The target is the medium/long-chain acyl-CoA thioesterase YigI from Nitrogeniibacter.

Target sequence, possibly one domain of the protein: MGFVGAVMTHLAPGECTIELPYREELSQHHGYFHGGVIGMLADNAAGFAGYTLMPDAASVLTVEYKINLLAPAAGERMIAEGSVVRAGRNLVITRAEVFVARGDERIHCATMQQTLMTMHPA

Starting nanobody, numbered sequentially rather than by an antibody scheme: QVQLQESGGGLVQPGGSLRLSCAASGDLFSMFDKGWYRQAPGHQRELVAVKTSRGTTTYTESVKGRFTISRDNARKMVYLQMNSLKPEDTAVYYCNAELRLYSSGVPYKYDYWGQGTQVTVSS

The predicted pose of the binder on its target:
């Protein structure tokens, strides 16, 4: 998914990191990422993290998620770190932690928990 | 962070055969759809063959029965066996790896490409 300039920087079993450089088109206010962008990056990272543990022929169904916005998303780059909490046969529980980077600082700006269903092949 | 490198291109006579190889790096190779595309001078890049992570294989009509795509997940290799080659198969051939996820109504997609390998079919 590079449609807004996002880059997958890490992918491993149960883990996925997506990074997105700031651009004015992604902002709510000058210098701040739009809340919809935050949610999308979290969903992407958590979704891929869960997908890495599903069988090769399976597909993903997002059941639900909750996101809490923790701090203003002002920075040069957004980083979403997705991970698996628990992977069962049918349900996979994931999390994403979202940060904005500004120089050497990282500000934790959102947290998400997500429930995925594994859609096994017919 | 997938890197792809093609090899096996070259000059071959009509009716001959070549096997292209694509070495991939990075984790979770089996999750990616693997494909071969080609581009002749003055033409747009076109799909030749794709093998999805789900196991579905698709070929463009002009190569069906002559080309076979395969993969070796353990060695992270993708192959294109090209038989009964014709002058119109002359092109630069590109290896592609595509990771996609449809989640929460959003189609997420990440593509990776090799640098290409030349195939020339002439007398």
């Amino acid at each position: 998914m590079g449609f807004v300039g996002a880059v997958m920087t890490h992918l491993a079993p149960g883990e996925c990191t997506i990074e997105l450089p700031y651009r004015e088109e992604l902002s709510q206010h000058h210098g701040y990422f739009h809340g919809g962008v935050i949610g999308m990056l979290a969903d992407n990272a958590a979704g891929f993290a869960g997908y890495t543990l599903m069988p090769d022929a399976a597909s993903v169904l997002t059941v639900e998620y909750k996101i809490n916005l923790l701090a203003p998303a002002a920075g040069e780059r957004m980083i979403a770190e997705g991970s698996v909490v628990r992977a069962g046969r049918n349900l996979v529980i994931t999390r994403a932690e979202v940060f904005v980077a500004r120089g050497d600082e990282r500000i934790h700006c959102a947290t998400m928990q997500q429930t995925l269903m594994t859609m096994h092949p017919a | 962070q997938v890197q792809l490198q093609e090899s096996g291109g070259g000059l071959v006579q009509p009716g001959g055969s070549l096997r292209l190889s694509c070495a991939a790096s990075g984790d979770l190779f089996s999750m990616f759809d693997k494909g071969w595309y080609r581009q002749a001078p003055g033409h747009q890049r076109e799909l030749v063959a794709v093998k999805t992570s789900r196991g579905t294989t698709t070929y463009t009509e002009s190569v069906k029965g002559r080309f076979t795509i395969s993969r070796d997940n353990a060695r992270k290799m993708v192959y294109l066996q090209m038989n009964s080659l014709k002058p119109e198969d002359t092109a630069v051939y590109y290896c592609n790896a595509e990771l996609r996820l449809y989640s929460s109504g959003v189609p997420y997609k990440y593509d990776y490409w090799g640098q290409g390998t030349q195939v020339t079919v002439s007398s």

All structures and effects on binding described here are computational predictions, not measurements.

The first trial changes the nanobody's tyrosine 102 to isoleucine. Tyr102 sits in CDR3 and only grazes the target's Val60. The variant ranks about level with the starting design and is not kept. Isoleucine grazes Val60 just as lightly, which suggests that the aromatic ring contributes little here.

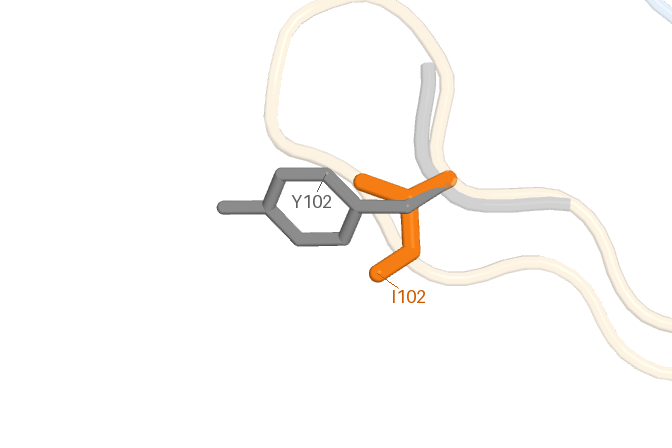
Tyrosine 102 to isoleucine, with no target residue near enough to draw; close-ups show the old side chain in gray, the new one in orange and target residues in blue. Throughout, dashed lines are the polar contacts of just the one model drawn; the description keeps to bonds found in a majority of the models.

Trial 2 makes three substitutions in CDR3: leucine 99 to phenylalanine, leucine 101 to phenylalanine and tyrosine 110 to alanine. All three original residues lie against the target's Phe48. Leu99 also touches Met8, and Leu101 touches Gly47, Tyr51 and Val60. Tyr110 covers Ala6, Val7, Met8 and Ile18 and hydrogen-bonds to Asn44. The result is a far poorer predicted binder, for which no reliable pose emerges. Adding bulk in two places while removing a ring from a third may spoil the fit around Phe48, but the effects cannot be separated.

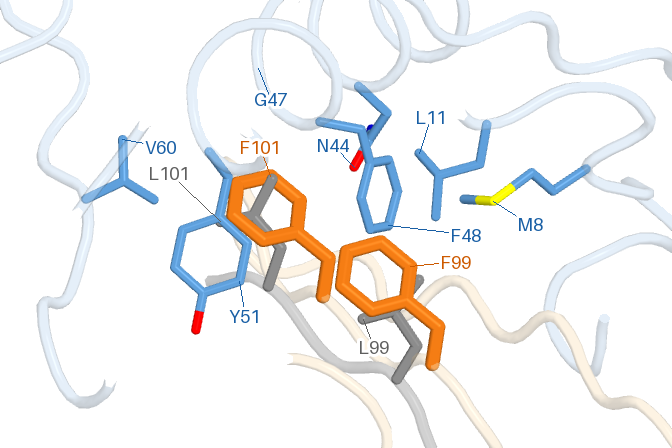
Leucines 99 and 101 to phenylalanine, with target residues including Met8, Phe48, Tyr51 and Val60.

Trial 3 turns to CDR1, changing methionine 31 to lysine. The methionine rests on the target's helical residues Tyr51 and Thr52. This design ranks higher and becomes the best design so far. Lys31 preserves that packing, hydrogen-bonds to the backbone of Tyr51 and Met54, and forms a salt bridge with Asp56. Lysine probably suits the site because its hydrocarbon stem stands in for methionine while its charged tip reaches carbonyl oxygens and an acid. Elsewhere, the nanobody's Leu99 gains contact with Leu11, while its Ser104 and Tyr108 lose hydrogen bonds to Asp43 and Met40, respectively.

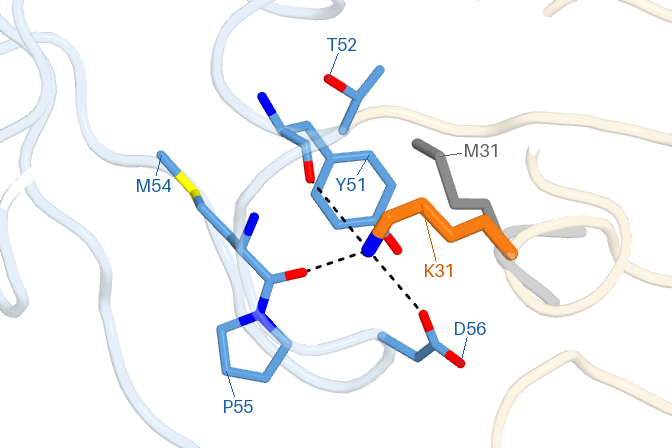
Methionine 31 to lysine, beside the target's Tyr51, Thr52, Met54, Pro55 and Asp56.

Trial 4 combines lysine 31 to aspartate, tyrosine 108 to leucine and tyrosine 110 to arginine. Lys31 pairs with the target's Asp56, Tyr108 hydrogen-bonds to Asp43 and leans on Asn44 and Phe48, and Tyr110 spans the patch around Met8. Together the substitutions are expected to hurt greatly, and the complex cannot be modelled with confidence. An acid facing Asp56, a lost hydroxyl and a charge on a nonpolar patch are all plausible causes.

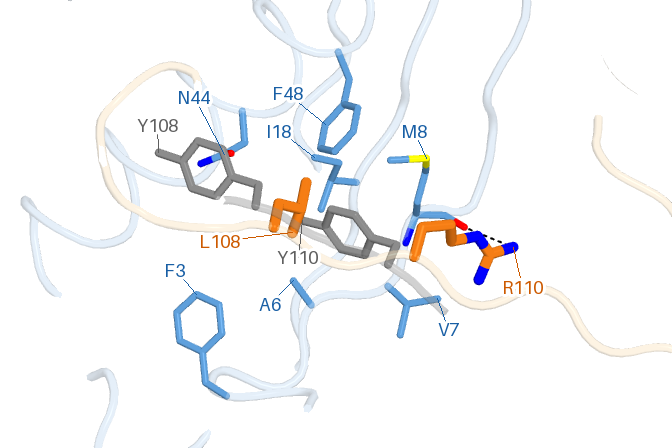
Tyrosine 108 to leucine and tyrosine 110 to arginine, with target residues including Phe3, Met8, Asn44 and Phe48.

In trial 5, serine 104 changes to asparagine. This CDR3 serine only brushes the target strand at Val60, Leu61 and Thr62. The ranking hardly moves, so serine stays. Asn104 makes a backbone-to-backbone hydrogen bond with Val60, bonds to the backbone of Thr62 and packs against that residue, while the nanobody's Tyr108 loses its bond to Asp43. The gains may be offset by that loss, or may simply replace equally good bonds to water.

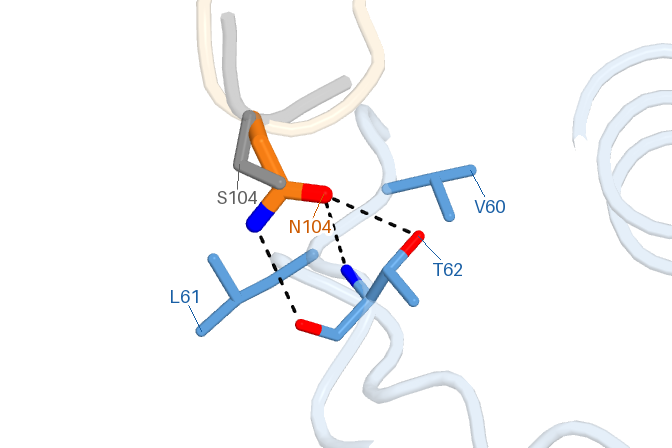
Serine 104 to asparagine, next to the target's Val60, Leu61 and Thr62.

Trial 6 changes lysine 31 to arginine, at the position that bonds to the target backbone at Tyr51 and Met54 and to the side chain of Asp56. Arginine gives a poorer predicted binder, and lysine is retained. Arg31 keeps those interactions and adds a bond to the backbone of Thr52. The nanobody's Ser104 also gains hydrogen bonds, though its Leu99 loses touch with Leu11. The contacts do not explain the decline; perhaps lysine's compact tip fits better than the broad guanidinium group.

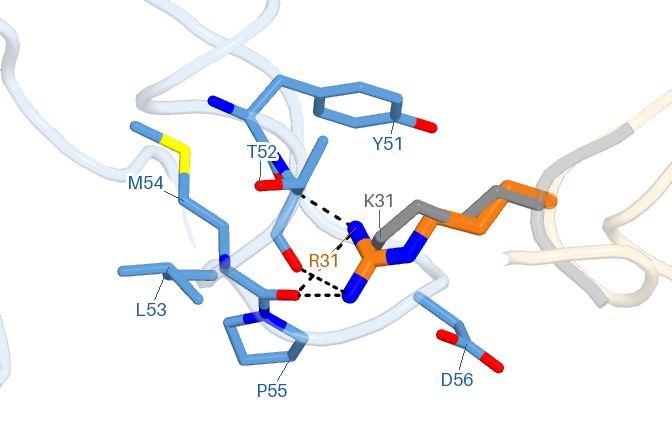
Lysine 31 to arginine, alongside the target segment from Tyr51 to Asp56.

Trial 7 introduces phenylalanine 32 to methionine, leucine 101 to valine and aspartate 111 to glutamate. Phe32 packs against the target's Leu11, Leu101 sits among Gly47, Phe48, Tyr51 and Val60, and Asp111 bonds to the backbone of Met1. The variant ranks far lower than the best design so far. Neither Met32 nor Glu111 holds a lasting contact, and the shorter Val101 reaches only Phe48 and Tyr51. Each substitution looks conservative, yet each gives up contact, and the losses may add together.

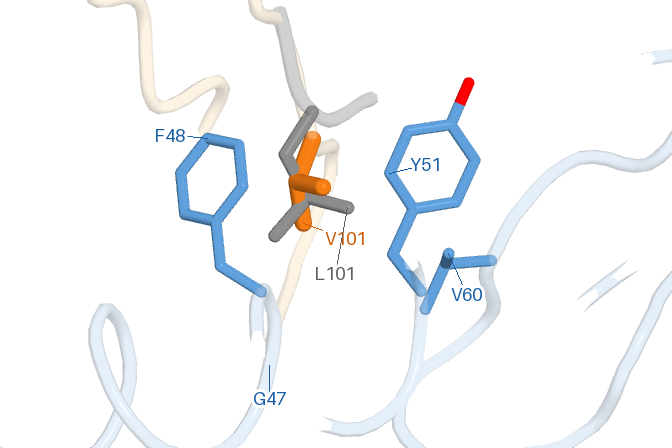
Leucine 101 to valine, with the target's Gly47, Phe48, Tyr51 and Val60.

Trial 8 changes serine 30 to asparagine, arginine 54 to valine and tyrosine 112 to asparagine. Ser30 hydrogen-bonds to the target's Asp56, Arg54 in CDR2 lies against Ala57 and bonds to its backbone, and Tyr112 skims Met8. This set is expected to hurt. Asn30 still bonds to Asp56, but Val54 retains only the packing on Ala57, and Asn112 has no consistent partner. Valine's side chain cannot donate a hydrogen bond, which is one possible cause among the three changes.

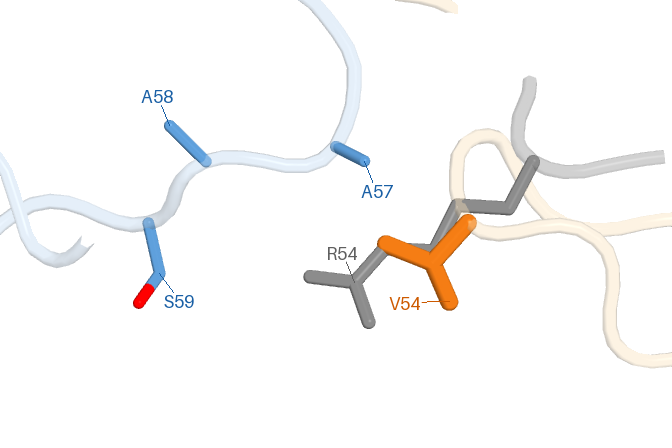
Arginine 54 to valine, near the target's Ala57, Ala58 and Ser59.

Trial 9 tests serine 104 to arginine, where the serine lightly touches target residues Val60 to Thr62. Predicted binding is essentially unchanged, and the substitution is not adopted. Arg104 finds no stable contact. That such a large, charged residue is tolerated suggests it can point into solvent.

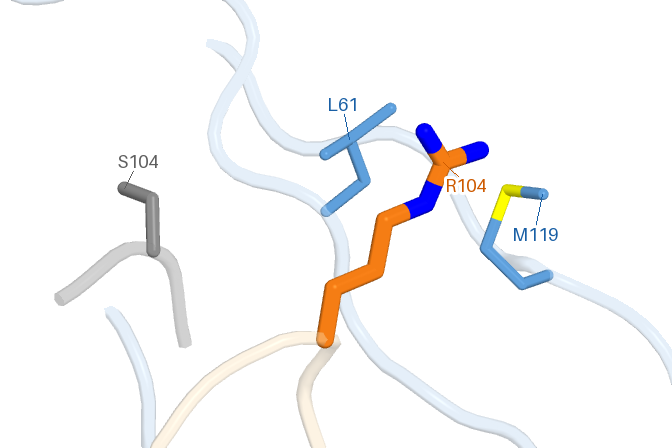
Serine 104 to arginine, with the old binder overlaid on the new pose and the target's Leu61 and Met119 drawn.

Trial 10 makes one substitution, tyrosine 110 to glycine. The tyrosine contacts the target's Gly2, Ala6, Val7, Met8, Ile18 and Phe48, and both packs on and hydrogen-bonds to Asn44. The glycine design ranks lower. Gly110 merely brushes Met8 and Phe48, and new packing by the nanobody's Leu99 and Tyr108 does not make up the difference. The likely cost is leaving a broad, mostly hydrophobic patch uncovered, along with losing the bond to Asn44.

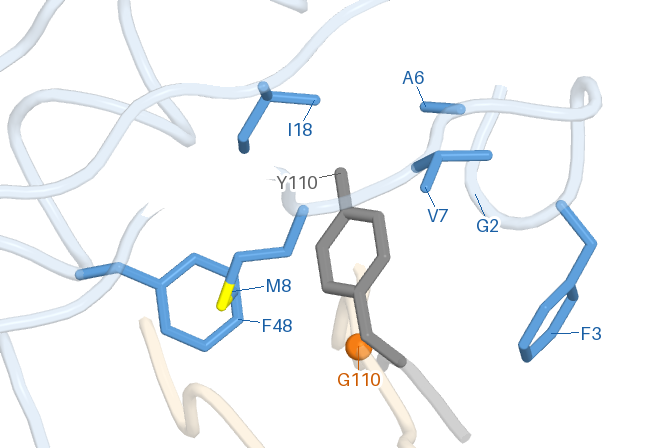
Tyrosine 110 to glycine, with target residues including Ala6, Val7, Met8, Ile18 and Phe48.

In trial 11, phenylalanine 32 becomes leucine. The ring's partner on the target is Leu11. The substitution is expected to hurt and is set aside. Leu32, like the methionine tried here earlier, fails to maintain contact. Being hydrophobic is apparently not enough, and the position may need the reach and flat face of a ring.

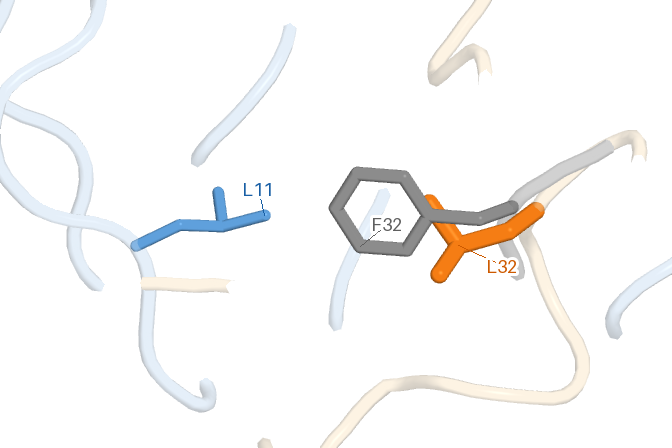
Phenylalanine 32 to leucine, opposite the target's Leu11.

Trial 12 changes leucine 99 to isoleucine. Leu99 packs against the target's Met8, Leu11 and Phe48. The variant is a better predicted binder and takes over as the best design so far. Ile99 keeps Met8 and Phe48 but exchanges Leu11 for Tyr51. Since the two side chains are isomers, shape is the probable explanation: branching nearer the backbone may fit the helix face better or steady the base of CDR3.

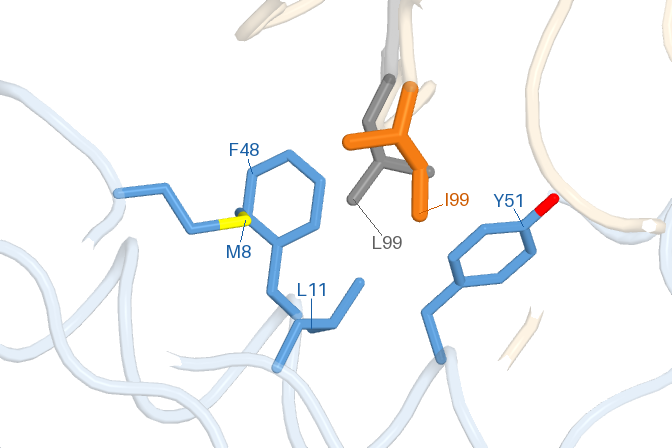
Leucine 99 to isoleucine, among the target's Met8, Leu11, Phe48 and Tyr51.

Trial 13 brings together aspartate 27 to glutamine, lysine 34 to leucine and lysine 109 to serine. Asp27 touches the target's Pro13, Lys34 has no regular contact, and Lys109 makes a backbone-to-backbone hydrogen bond with Met1. The design ranks higher, and all three substitutions are carried forward. Gln27 packs on Ala12, Leu34 remains out of contact, and Ser109 only grazes Met1, Gly2 and Phe48. These contacts offer no clear reason for the gain. Removing charges near a nonpolar surface could help, but no one substitution can be credited.

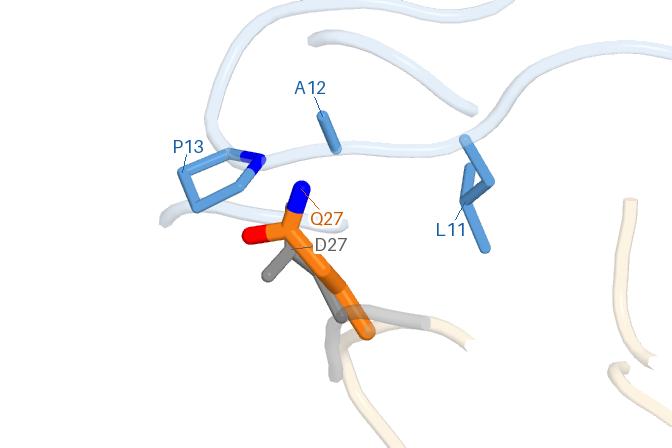
Aspartate 27 to glutamine, beside the target's Leu11, Ala12 and Pro13.

Trial 14 changes arginine 54 to glutamine, serine 104 to lysine and tyrosine 110 to aspartate. Arg54 now bonds to the target backbone at Ala57 and Ala58, Ser104 skims the Val60 strand, and Tyr110 fills the patch between Met8 and Phe48. The combination yields a much poorer predicted binder. Gln54 loses the bond to Ala57, Lys104 makes only glancing contacts, and Asp110 touches just Met8, bonding to its backbone. A short acid in place of the ring is a likely contributor, although it is not tested alone.

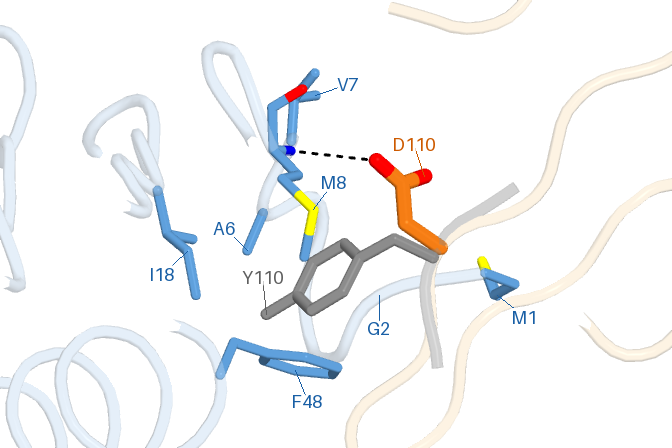
Tyrosine 110 to aspartate, with target residues including Ala6, Val7, Met8, Ile18 and Phe48.

Trial 15 alters the same positions, with their backbone bonds at Ala57 and Ala58, light touch near Val60 and broad packing around Met8 on the target. This time the substitutions are arginine 54 to tyrosine, serine 104 to asparagine and tyrosine 110 to phenylalanine. The variant ranks lower than the best design so far. Tyr54 packs on Ala57 without hydrogen bonding, Asn104 bonds to Val60 and Thr62, and Phe110 keeps the nonpolar contacts but loses Asn44. Because Asn104 alone was neutral earlier, the missing bonds at positions 54 and 110 are the likelier causes.

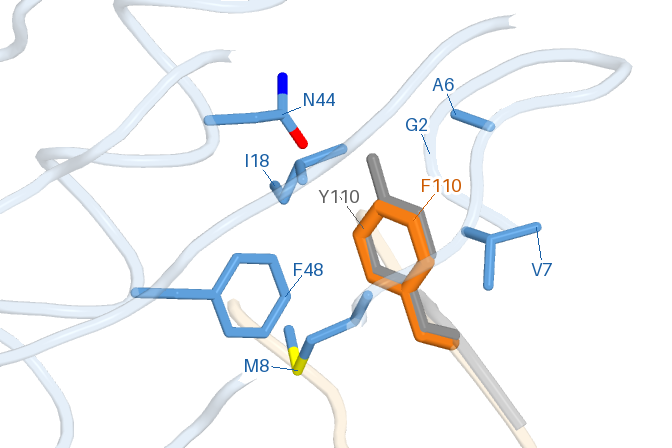
Tyrosine 110 to phenylalanine, with target residues including Met8, Ile18, Asn44 and Phe48.

Trial 16 makes three substitutions in CDR1: glutamine 27 to leucine, leucine 28 to tryptophan and lysine 31 to isoleucine. Gln27 touches the target's Ala12, Leu28 packs on Leu11, Ala12 and Thr52, and Lys31 engages Tyr51, Thr52, Met54 and Asp56. The set is expected to hurt substantially. Leu27 drops out of contact, Trp28 adds Pro13, and Ile31 touches only Leu11. The nanobody's Ser30 also loses its bond to Asp56. The more hydrophobic loop appears to sacrifice polar anchoring that extra bulk cannot replace.

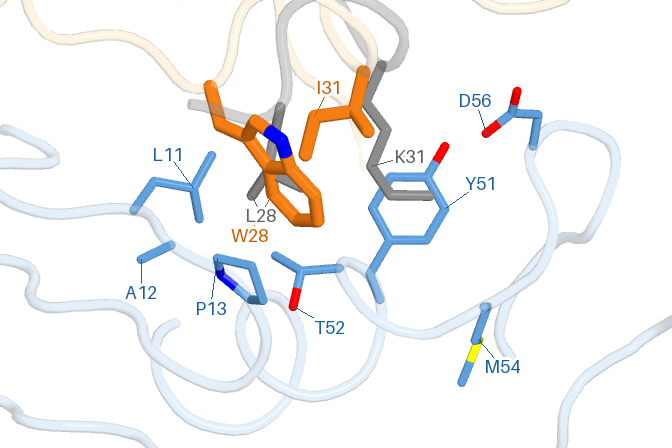
Leucine 28 to tryptophan and lysine 31 to isoleucine, with target residues including Leu11, Pro13, Tyr51 and Asp56.

Trial 17 combines serine 103 to asparagine, serine 109 to histidine and tyrosine 110 to lysine. Ser103 hydrogen-bonds to the target's Thr62, Ser109 brushes Met1, Gly2 and Phe48, and Tyr110 covers its patch beside Asn44. This design ranks far lower. The nanobody shifts on the target: Asn103 moves to Asp43, Asn44 and Phe48, His109 holds no contact, and Lys110 touches only Met8. The nanobody's Phe32 and Ile99 also lose Leu11 and Met8, respectively, suggesting that these CDR3 changes disturb the placement of the whole binder.

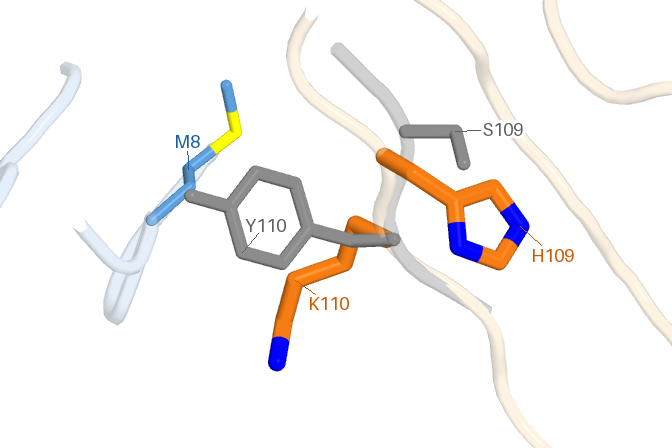
Tyrosine 110 to lysine and serine 109 to histidine, with the old binder overlaid on the new pose and the target's Met8 drawn.

Trial 18 changes serine 104 to asparagine in the current background, where the serine still only brushes the target's Val60, Leu61 and Thr62. The two designs rank about equally, and serine remains. Asn104 hydrogen-bonds to Val60 and Thr62 and packs on Leu61, while the nanobody's Arg54 loses its bond to Ala58. As before, added contacts along this strand bring no net predicted gain.

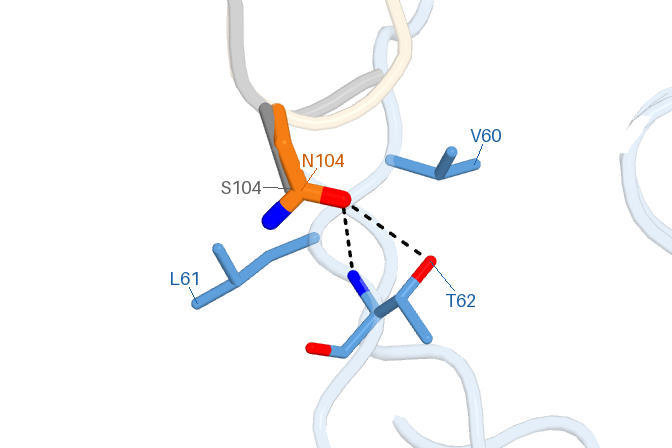
Serine 104 to asparagine, against the target's Val60, Leu61 and Thr62.

The best design overall comes from trial 13 and carries Gln27, Lys31, Leu34, Ile99 and Ser109. It is a far better predicted binder than the starting nanobody, and its interface is modelled with confidence.

Final sequence: QVQLQESGGGLVQPGGSLRLSCAASGQLFSKFDLGWYRQAPGHQRELVAVKTSRGTTTYTESVKGRFTISRDNARKMVYLQMNSLKPEDTAVYYCNAEIRLYSSGVPYSYDYWGQGTQVTVSS

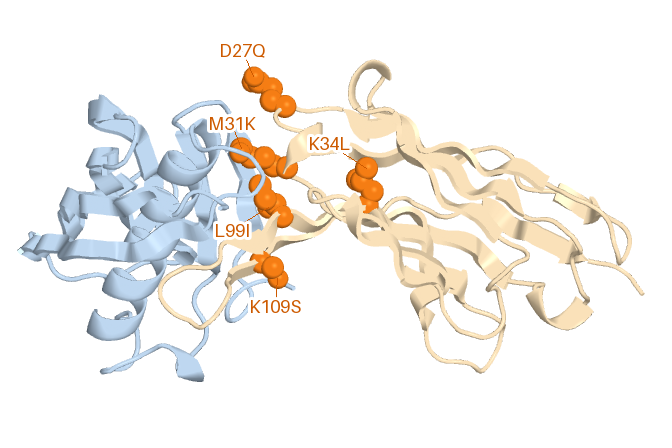
The final complex, with the target in pale blue, the nanobody in pale orange and the side chains that differ from the start as orange spheres.

Against this target, the predictions favor a closely fitted hydrophobic center with polar anchors around it. The target's Met8, Phe48 and Tyr51 are met by the nanobody's CDR3, with isoleucine preferred to leucine at 99 and tyrosine at 110 covering the nonpolar patch and bonding to Asn44. Leu101 and Tyr108 complete this center, though they were varied only alongside other positions. In CDR1, phenylalanine at 32 is favored against the target's Leu11, and lysine at 31 outranks both methionine and arginine beside Asp56 and the neighboring backbone. On less direct evidence, the predictions also support keeping the nanobody's Arg54, which bonds to the target backbone at Ala57 and Ala58.

The nanobody's positions 102 and 104 tolerate the substitutions tried but gain nothing from them. The predictions argue against removing the ring at 32 or 110 and, from combined substitutions, against placing a charge at 110, resizing the aliphatic residues at 99 and 101, or making position 31 acidic or purely hydrophobic. Additional hydrogen bonds alone do not ensure a better predicted binder.